The target is a methyltransferase from Deinococcota.

Target sequence: MPRDWDAFYRNAPEDRPPAFVVRAYGPFVPQGPVLDLAGGLGRNARYFLQRGHPVVLVERSREALRRLSGTPGLTLVALDLEGADAPQSLPQGPFAGIVMAYYVNRPLLQGLAPLLLPGGLVLVEGFSRKEALRRGKPHSPFYWEGEELLTPPPGLALRAFGEGWMEGYRVYAVYLRP

Starting minibinder sequence: MKKIIKIGNLTVTLIIPDPNDPETIEALKKDGIFPIILRVKPDDPENFDPEETDKAILEILEIIFSQ

Predicted starting complex, target first:
């Protein structure tokens, strides 16, 4: 049965806090636009908008996009990041920051450096394998192996890494474009 | 520098830059950066408060960033 993101977002609360990596490292994102990949209802975008960053939010759910329509400073890109057209349709930047939170796309992560300004940051966060097991979802594709994020993507350097119990078992990394 | 901090029933291990530490100085000379590495382990995984974890860890990180 296909996942119904529109039904999920129809009932999702609007006031969810930003991801931990955004709360901890968002203040270090330099001035400039931020790309929010698979941004959902914009909980991370809202953090950056409130700090004066324009945000480009990529999301495939029509309901999420509808709820975000008209938000000042927010550019919405309707795009399925898993689709065949994603490479040609991806916003090209340059960006001061890129967020990949609770969305796992390893090939996309490996290619983010050219989209950043020098000094720009990638903020990654998601469930670890331990959390997938704790939730009884061992076959979920939406988790990181904790050790894999210690290796930065090409063109990026590791600025920060965290893993373990932080409101659930999760992992995050912050990468810097030198 | 490695620090081990106890917060209730959590053990927090931090690896952070230290301007007096030769490993930090060498990494900054070679790579321009020394990462902050954090690991959080519950002492009793069946008995802890998840909301207290984020708040406590953010407070620790704020102290590190203010130095």
């Amino acid at each position: 049965m296909p996942r119904d993101w529109d039904a999920f977002y129809r009932n999702a609360p609007e006031d969810r806090p930003p991801a931990f990596v955004v709360r901890a490292y968002g203040p270090f994102v330099p001035q400039g636009p931020v790309l929010d990949l698979a941004g959902g209802l914009g909980r991370n975008a809202r953090y950056f908008l409130q700090r004066g960053h324009p945000v480009v939010l990529v999301e495939r759910s029509r309901e999420a996009l509808r709820r975000l329509s008209g938000t000042p400073g927010l550019t919405l890109v309707a795009l399925d990041l898993e689709g065949a057209d994603a490479p040609q349709s991806l916003p090209q930047g340059p960006f001061a920051g890129i967020v990949m939170a609770y969305y796992v796309n390893r090939p996309l992560l490996q290619g983010l450096a050219p989209l950043l300004l020098p000094g720009g940051l990638v903020l990654v966060e998601g469930f670890s394998r331990k959390e997938a097991l704790r939730r009884g979802k061992p076959h979920s594709p939406f988790y990181w192996e904790g050790e894999e994020l210690l290796t930065p993507p090409p063109g990026l350097a590791l600025r920060a890494f965290g893993e373990g119990w932080m409101e659930g078992y999760r992992v995050y990394a912050v990468y810097l474009r030198p | 520098m490695k620090k081990i901090i106890k917060i209730g029933n959590l053990t927090v291990t931090l690896i952070i830059p230290d301007p007096n530490d030769p490993e930090t100085i060498e990494a900054l000379k070679k790579d321009g950066i020394f990462p902050i590495i954090l690991r959080v382990k519950p002492d009793d995984p069946e008995n802890f408060d998840p909301e207290e974890t984020d708040k406590a860890i953010l407070e620790i990180l704020e102290i590190i960033f203010s130095q």

All structures and mutation effects here are computed predictions, not measurements.

## Design 1: Leu38Ile, Asp54Glu, Leu61Glu

The predicted interface with Leu38Ile, Asp54Glu and Leu61Glu is far worse than that of the starting binder, which remains the reference, the best design so far. On binder strand 3, Ile38 keeps the backbone hydrogen bonds to target Phe161 and Glu163, but Val40 loses its bond to target Trp165.

On binder helix 2, Glu54 keeps the salt bridge to target Arg23 and loses the one to Arg170. Binder residue 61 trades packing against target Phe20 for a hydrogen bond and packing with Tyr25. A charge among these aromatic rings may be costly, though the three effects cannot be separated.

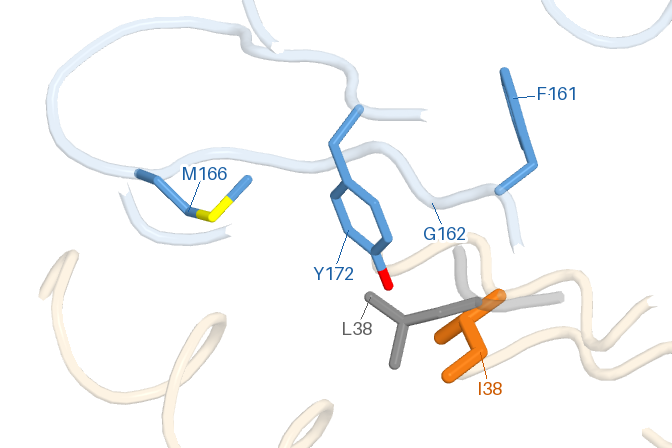
Leu38Ile, with the old side chain gray, the new one orange, and target Phe161, Met166 and Tyr172 blue. In every panel, a dashed line is a polar contact in that particular model; the text follows the consensus of the predictions, so the two can differ.

## Design 2: Asp54Trp, Leu61Tyr, Phe65Met

The variant with Asp54Trp, Leu61Tyr and Phe65Met is predicted to bind much less strongly than the reference. Before mutation, these helix 2 residues cover target Phe20, Tyr25 and Phe28. The variant cannot be placed reliably, so crowding near Phe20 and the loss of binder Asp54's salt bridges are only possible causes.

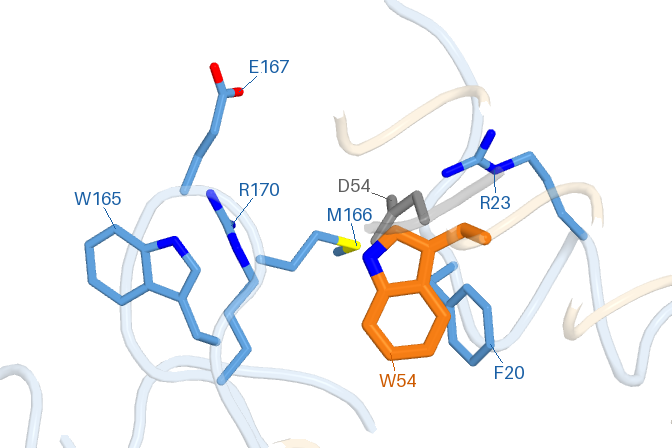
Asp54Trp with target Phe20, Arg23 and Arg170.

## Design 3: Ile37Val, Pro45Ala, Asp54Glu

If Ile37Val, Pro45Ala and Asp54Glu are applied, predicted binding drops sharply. Binder Val37 still lies against target Phe161, and loop position 45 has no lasting contact before or after. Binder Glu54 again pairs with target Arg23 but not Arg170, hinting that the longer acid fits poorly, although it is not tested alone.

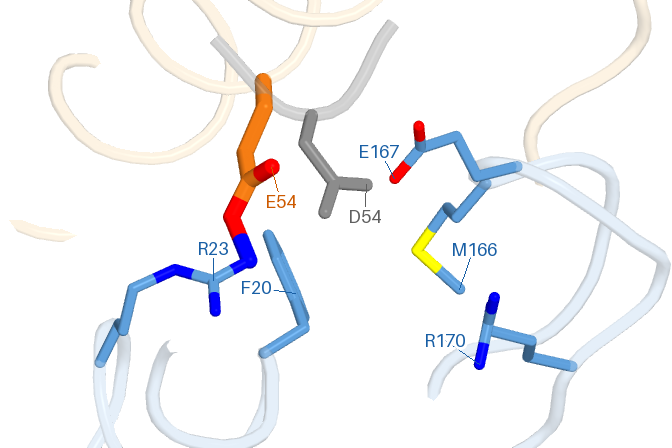
Asp54Glu with target Phe20, Arg23 and Arg170.

## Design 4: Phe48Met

The modelled interface with Phe48Met is better than that of the reference, and this design replaces it. Both side chains rest against target Trp165 from a binder loop, while binder Leu58 loses contact with target Phe20. Flexible methionine may fit the indole ring more comfortably, but the contacts do not explain the gain.

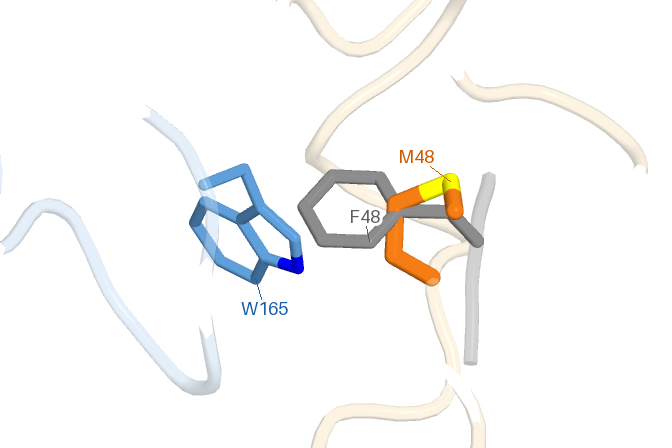
Phe48Met beside target Trp165.

## Design 5: Ile36Tyr, Glu51His, Asp54Thr

The variant with Ile36Tyr, Glu51His and Asp54Thr is expected to bind about as strongly as the reference, and is not kept. Binder Tyr36 retains the strand's backbone bonds to target Arg159 and Phe161 and adds packing with Ala160. Binder His51 hydrogen-bonds to target Glu167, which the glutamate only grazes.

Binder Thr54 gives up the salt bridge to target Arg23 but packs against Glu167, removing a negative charge beside that acid. Binder Leu38 and Leu58 both gain contact with target Phe20. The gains and losses may cancel.

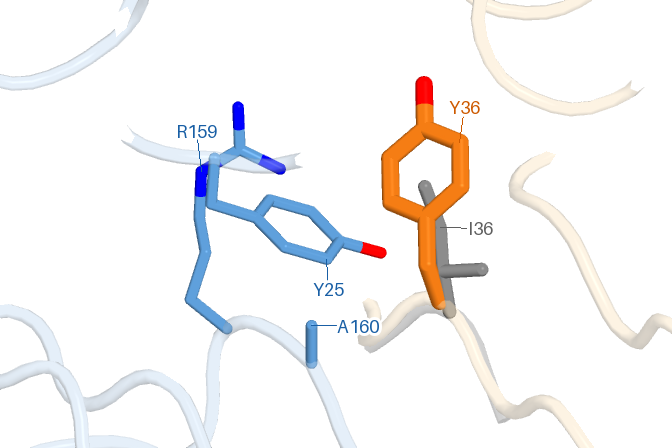
Ile36Tyr with target Tyr25, Arg159 and Ala160.

## Design 6: Ile36Phe, Glu51His, Phe65Ile

With Ile36Phe, Glu51His and Phe65Ile applied, computed binding falls steeply. No dependable bound structure emerges. Binder Phe65 lies against target Tyr25 and Phe28 in the reference, and β-branched isoleucine may suit that helical site poorly, but the other mutations could also be responsible.

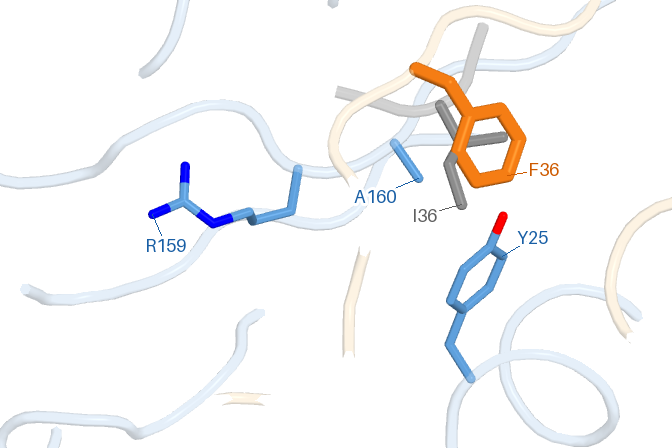
Ile36Phe with target Tyr25, Arg159 and Ala160.

## Design 7: Ile36Tyr, Pro50Ser, Asp54Thr

The predicted interface with Ile36Tyr, Pro50Ser and Asp54Thr is better than that of the reference, and all three mutations carry forward. Binder Tyr36 keeps its backbone bonds, Thr54 again packs against target Phe20 and Glu167, and binder Leu38 and Leu58 again reach Phe20. In helix 2, Ser50 only brushes target Glu167, where proline packs against it.

Design 5 shares Ile36Tyr and Asp54Thr without improving, so the difference appears to come from gaining Ser50, keeping Glu51, or both.

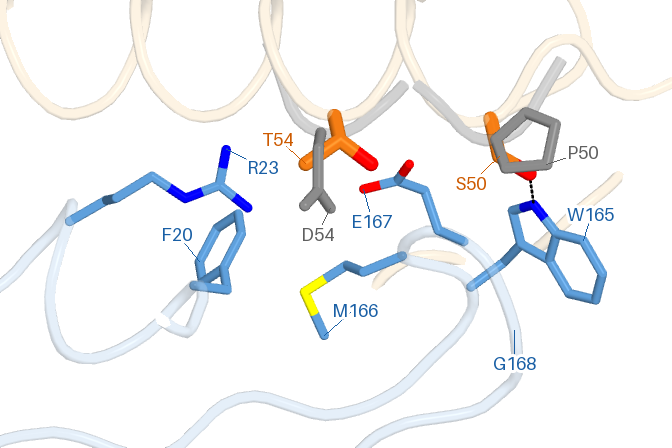
Asp54Thr and Pro50Ser with target Phe20, Arg23, Met166 and Glu167.

## Design 8: Leu38Ser

The Leu38Ser variant is predicted to bind far less strongly than the reference. Besides its backbone bonds, binder Leu38 now packs against target Phe20 and Tyr172. With serine, the binder's position becomes uncertain. A small polar side chain probably leaves this aromatic patch unfilled, suggesting that backbone pairing alone is not enough.

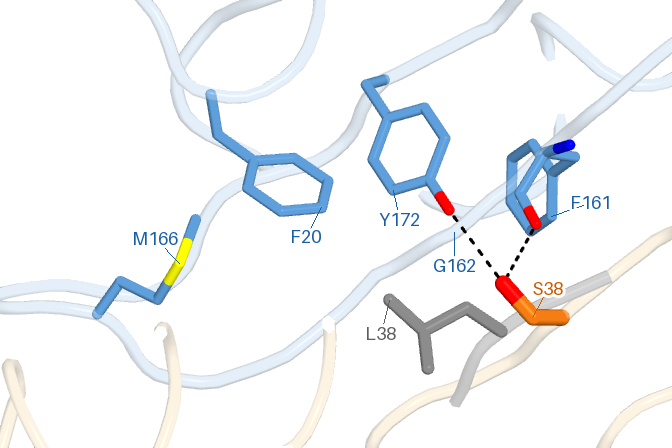
Leu38Ser with target Phe20, Phe161 and Tyr172.

## Design 9: Arg39Gln, Ser50Lys, Phe65Leu

If Arg39Gln, Ser50Lys and Phe65Leu are applied, expected binding goes down sharply. On strand 3 of the reference, Arg39 forms salt bridges with target Glu147 and Glu163, which neutral glutamine cannot do. That is a plausible cause, but the complex is too uncertain to show what the two helix mutations contribute.

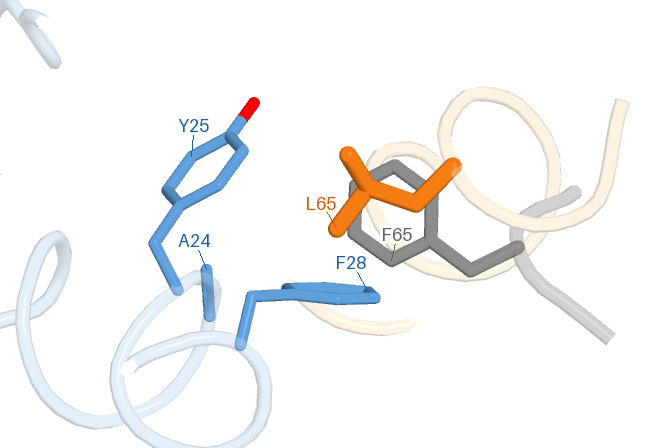
Phe65Leu with target Ala24, Tyr25 and Phe28.

## Design 10: Phe34Asp

The computed interface with Phe34Asp is far worse than that of the reference. Binder Phe34 only skims target Arg159 and the variant has no trustworthy placement, so contacts do not explain the loss. The ring may support the binder loop leading into strand 3, or a charge may be poorly tolerated there.

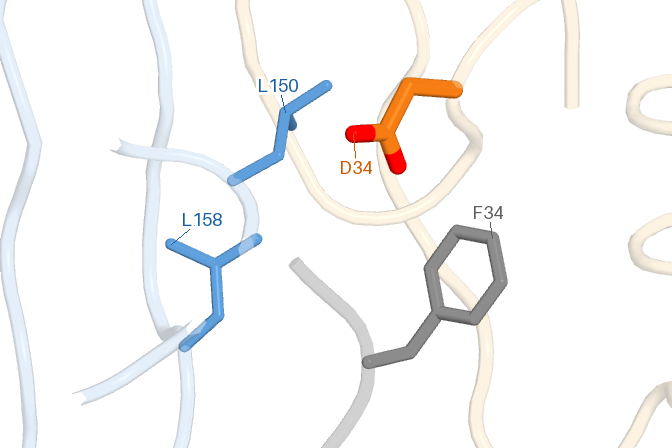
Phe34Asp, overlaid on the reference pose, with target Leu150 and Leu158.

## Design 11: Leu38Asn, Met48Ala, Phe65Ile

The variant with Leu38Asn, Met48Ala and Phe65Ile is modelled as binding much less strongly. The original side chains all meet target aromatics: Leu38 at Phe20 and Tyr172, Met48 at Trp165, and Phe65 at Tyr25 and Phe28. The new contacts cannot be read reliably, but each replacement offers less hydrophobic surface, which may account for the drop.

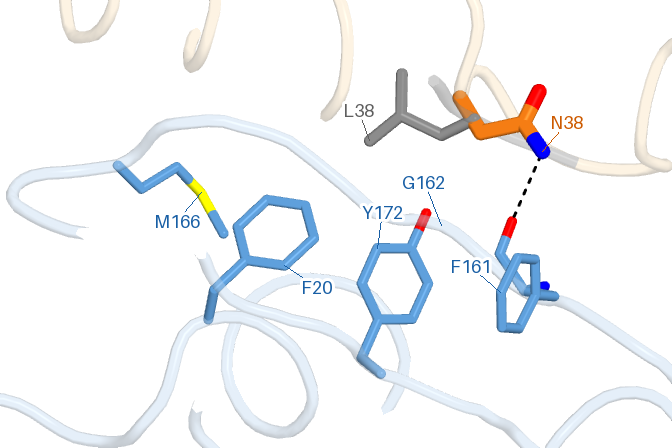
Leu38Asn with target Phe20, Met166 and Tyr172.

## Design 12: Ile37Val

If Ile37Val is applied, predicted binding stays about flat, and the reference is unchanged. With one carbon fewer, this strand residue goes from packing against target Phe161 to hardly reaching it. That packing seems dispensable, which also makes Ile37Val a less likely cause of the loss in design 3.

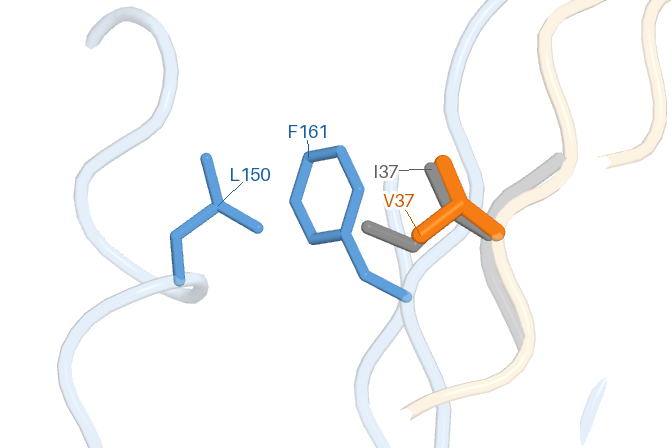
Ile37Val with target Leu150 and Phe161.

## Design 13: Leu38Val, Arg39Tyr, Pro42Leu

The modelled interface with Leu38Val, Arg39Tyr and Pro42Leu is much worse than that of the reference. These strand 3 mutations shorten the side chain facing target Phe20 and Tyr172, remove the charge paired with Glu147 and Glu163, and replace the proline against Trp165 and Tyr169. Any could matter, and no clear binding arrangement emerges to distinguish them.

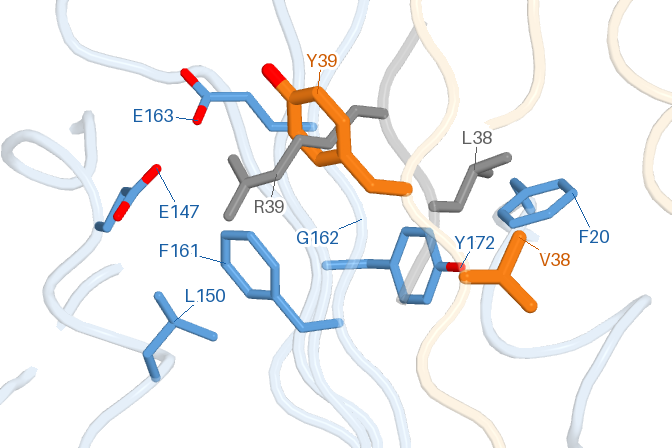
Leu38Val and Arg39Tyr with target Phe20, Glu147, Glu163 and Tyr172.

## Design 14: Ile33Val

The Ile33Val variant is predicted to bind about as strongly as the reference, which stays. In this binder loop, valine covers target Arg159 and Leu176 as isoleucine does. Binder Pro35 loses contact with target Arg159, apparently at little cost.

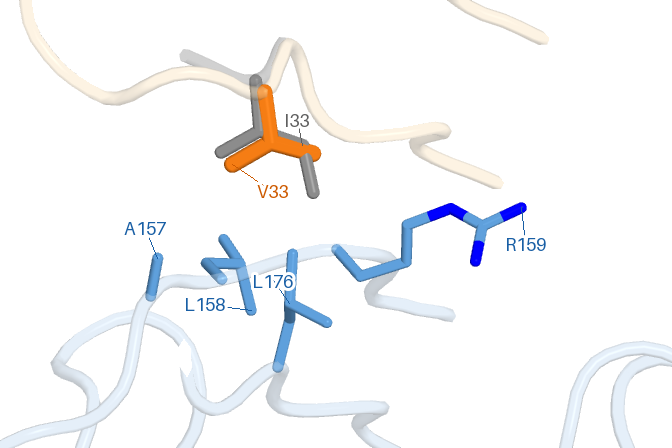
Ile33Val with target Arg159 and Leu176.

## Design 15: Ile33Val, Glu62Lys, Phe65Leu

If Ile33Val, Glu62Lys and Phe65Leu are applied, predicted binding goes up, and this design becomes the reference. Binder Val33 behaves as before, and Leu65 preserves the packing against target Tyr25 and Phe28. On helix 2, Lys62 lightly touches target Arg23, whereas the glutamate has no lasting contact. Binder Thr54 gains packing with target Met166 and a hydrogen bond to the Glu167 backbone, while binder Ile57 leaves target Phe20.

Since Ile33Val alone changes little, the gain probably involves one or both helix mutations, perhaps through a small shift of the helix.

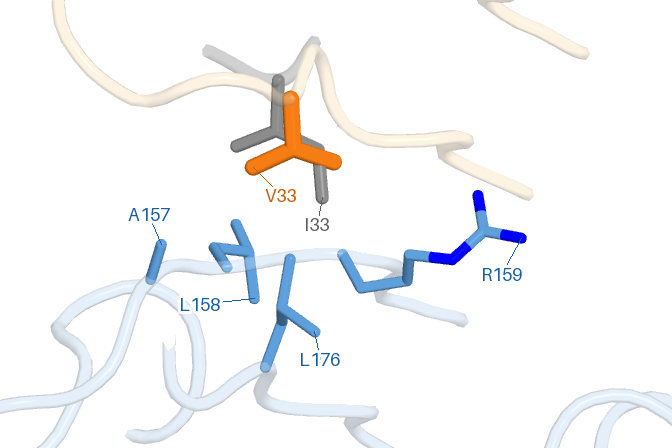
Ile33Val with target Ala157, Leu158, Arg159 and Leu176.

## What the predictions favor

Design 15 is the best overall, with predicted binding far better than at the start. It carries Ile33Val, Ile36Tyr, Phe48Met, Pro50Ser, Asp54Thr, Glu62Lys and Phe65Leu.

Final sequence: MKKIIKIGNLTVTLIIPDPNDPETIEALKKDGVFPYILRVKPDDPENMDSEETTKAILEILKIILSQ

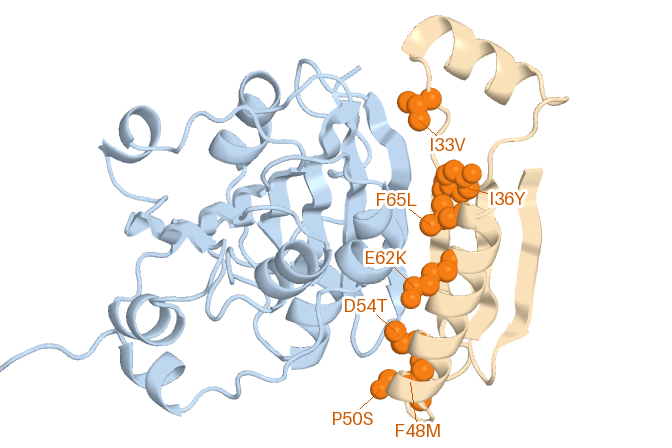
The final complex, with the target pale blue, the binder pale orange and the mutated side chains as orange spheres.

The predictions favor a binder strand whose residues 36, 38 and 40 pair with the target backbone from Arg159 to Trp165. This strand does best with leucine at 38 against target Phe20 and Tyr172, and probably arginine at 39 for Glu147 and Glu163. Binder Leu10, Val40, Pro42 and Met48 surround target Trp165, with methionine preferred to phenylalanine at 48. Isoleucine or valine serves at binder positions 33 and 37.

The favored helix places neutral threonine at 54 beside target Glu167, and leucines at 58, 61 and 65 across Phe20, Tyr25 and Phe28, though none is tested alone. The clearest changes to avoid in the binder are serine at 38 and aspartate at 34. Losing Arg39, or placing glutamate at 54 or isoleucine at 65, also looks unfavorable, on the weaker evidence of combined mutations.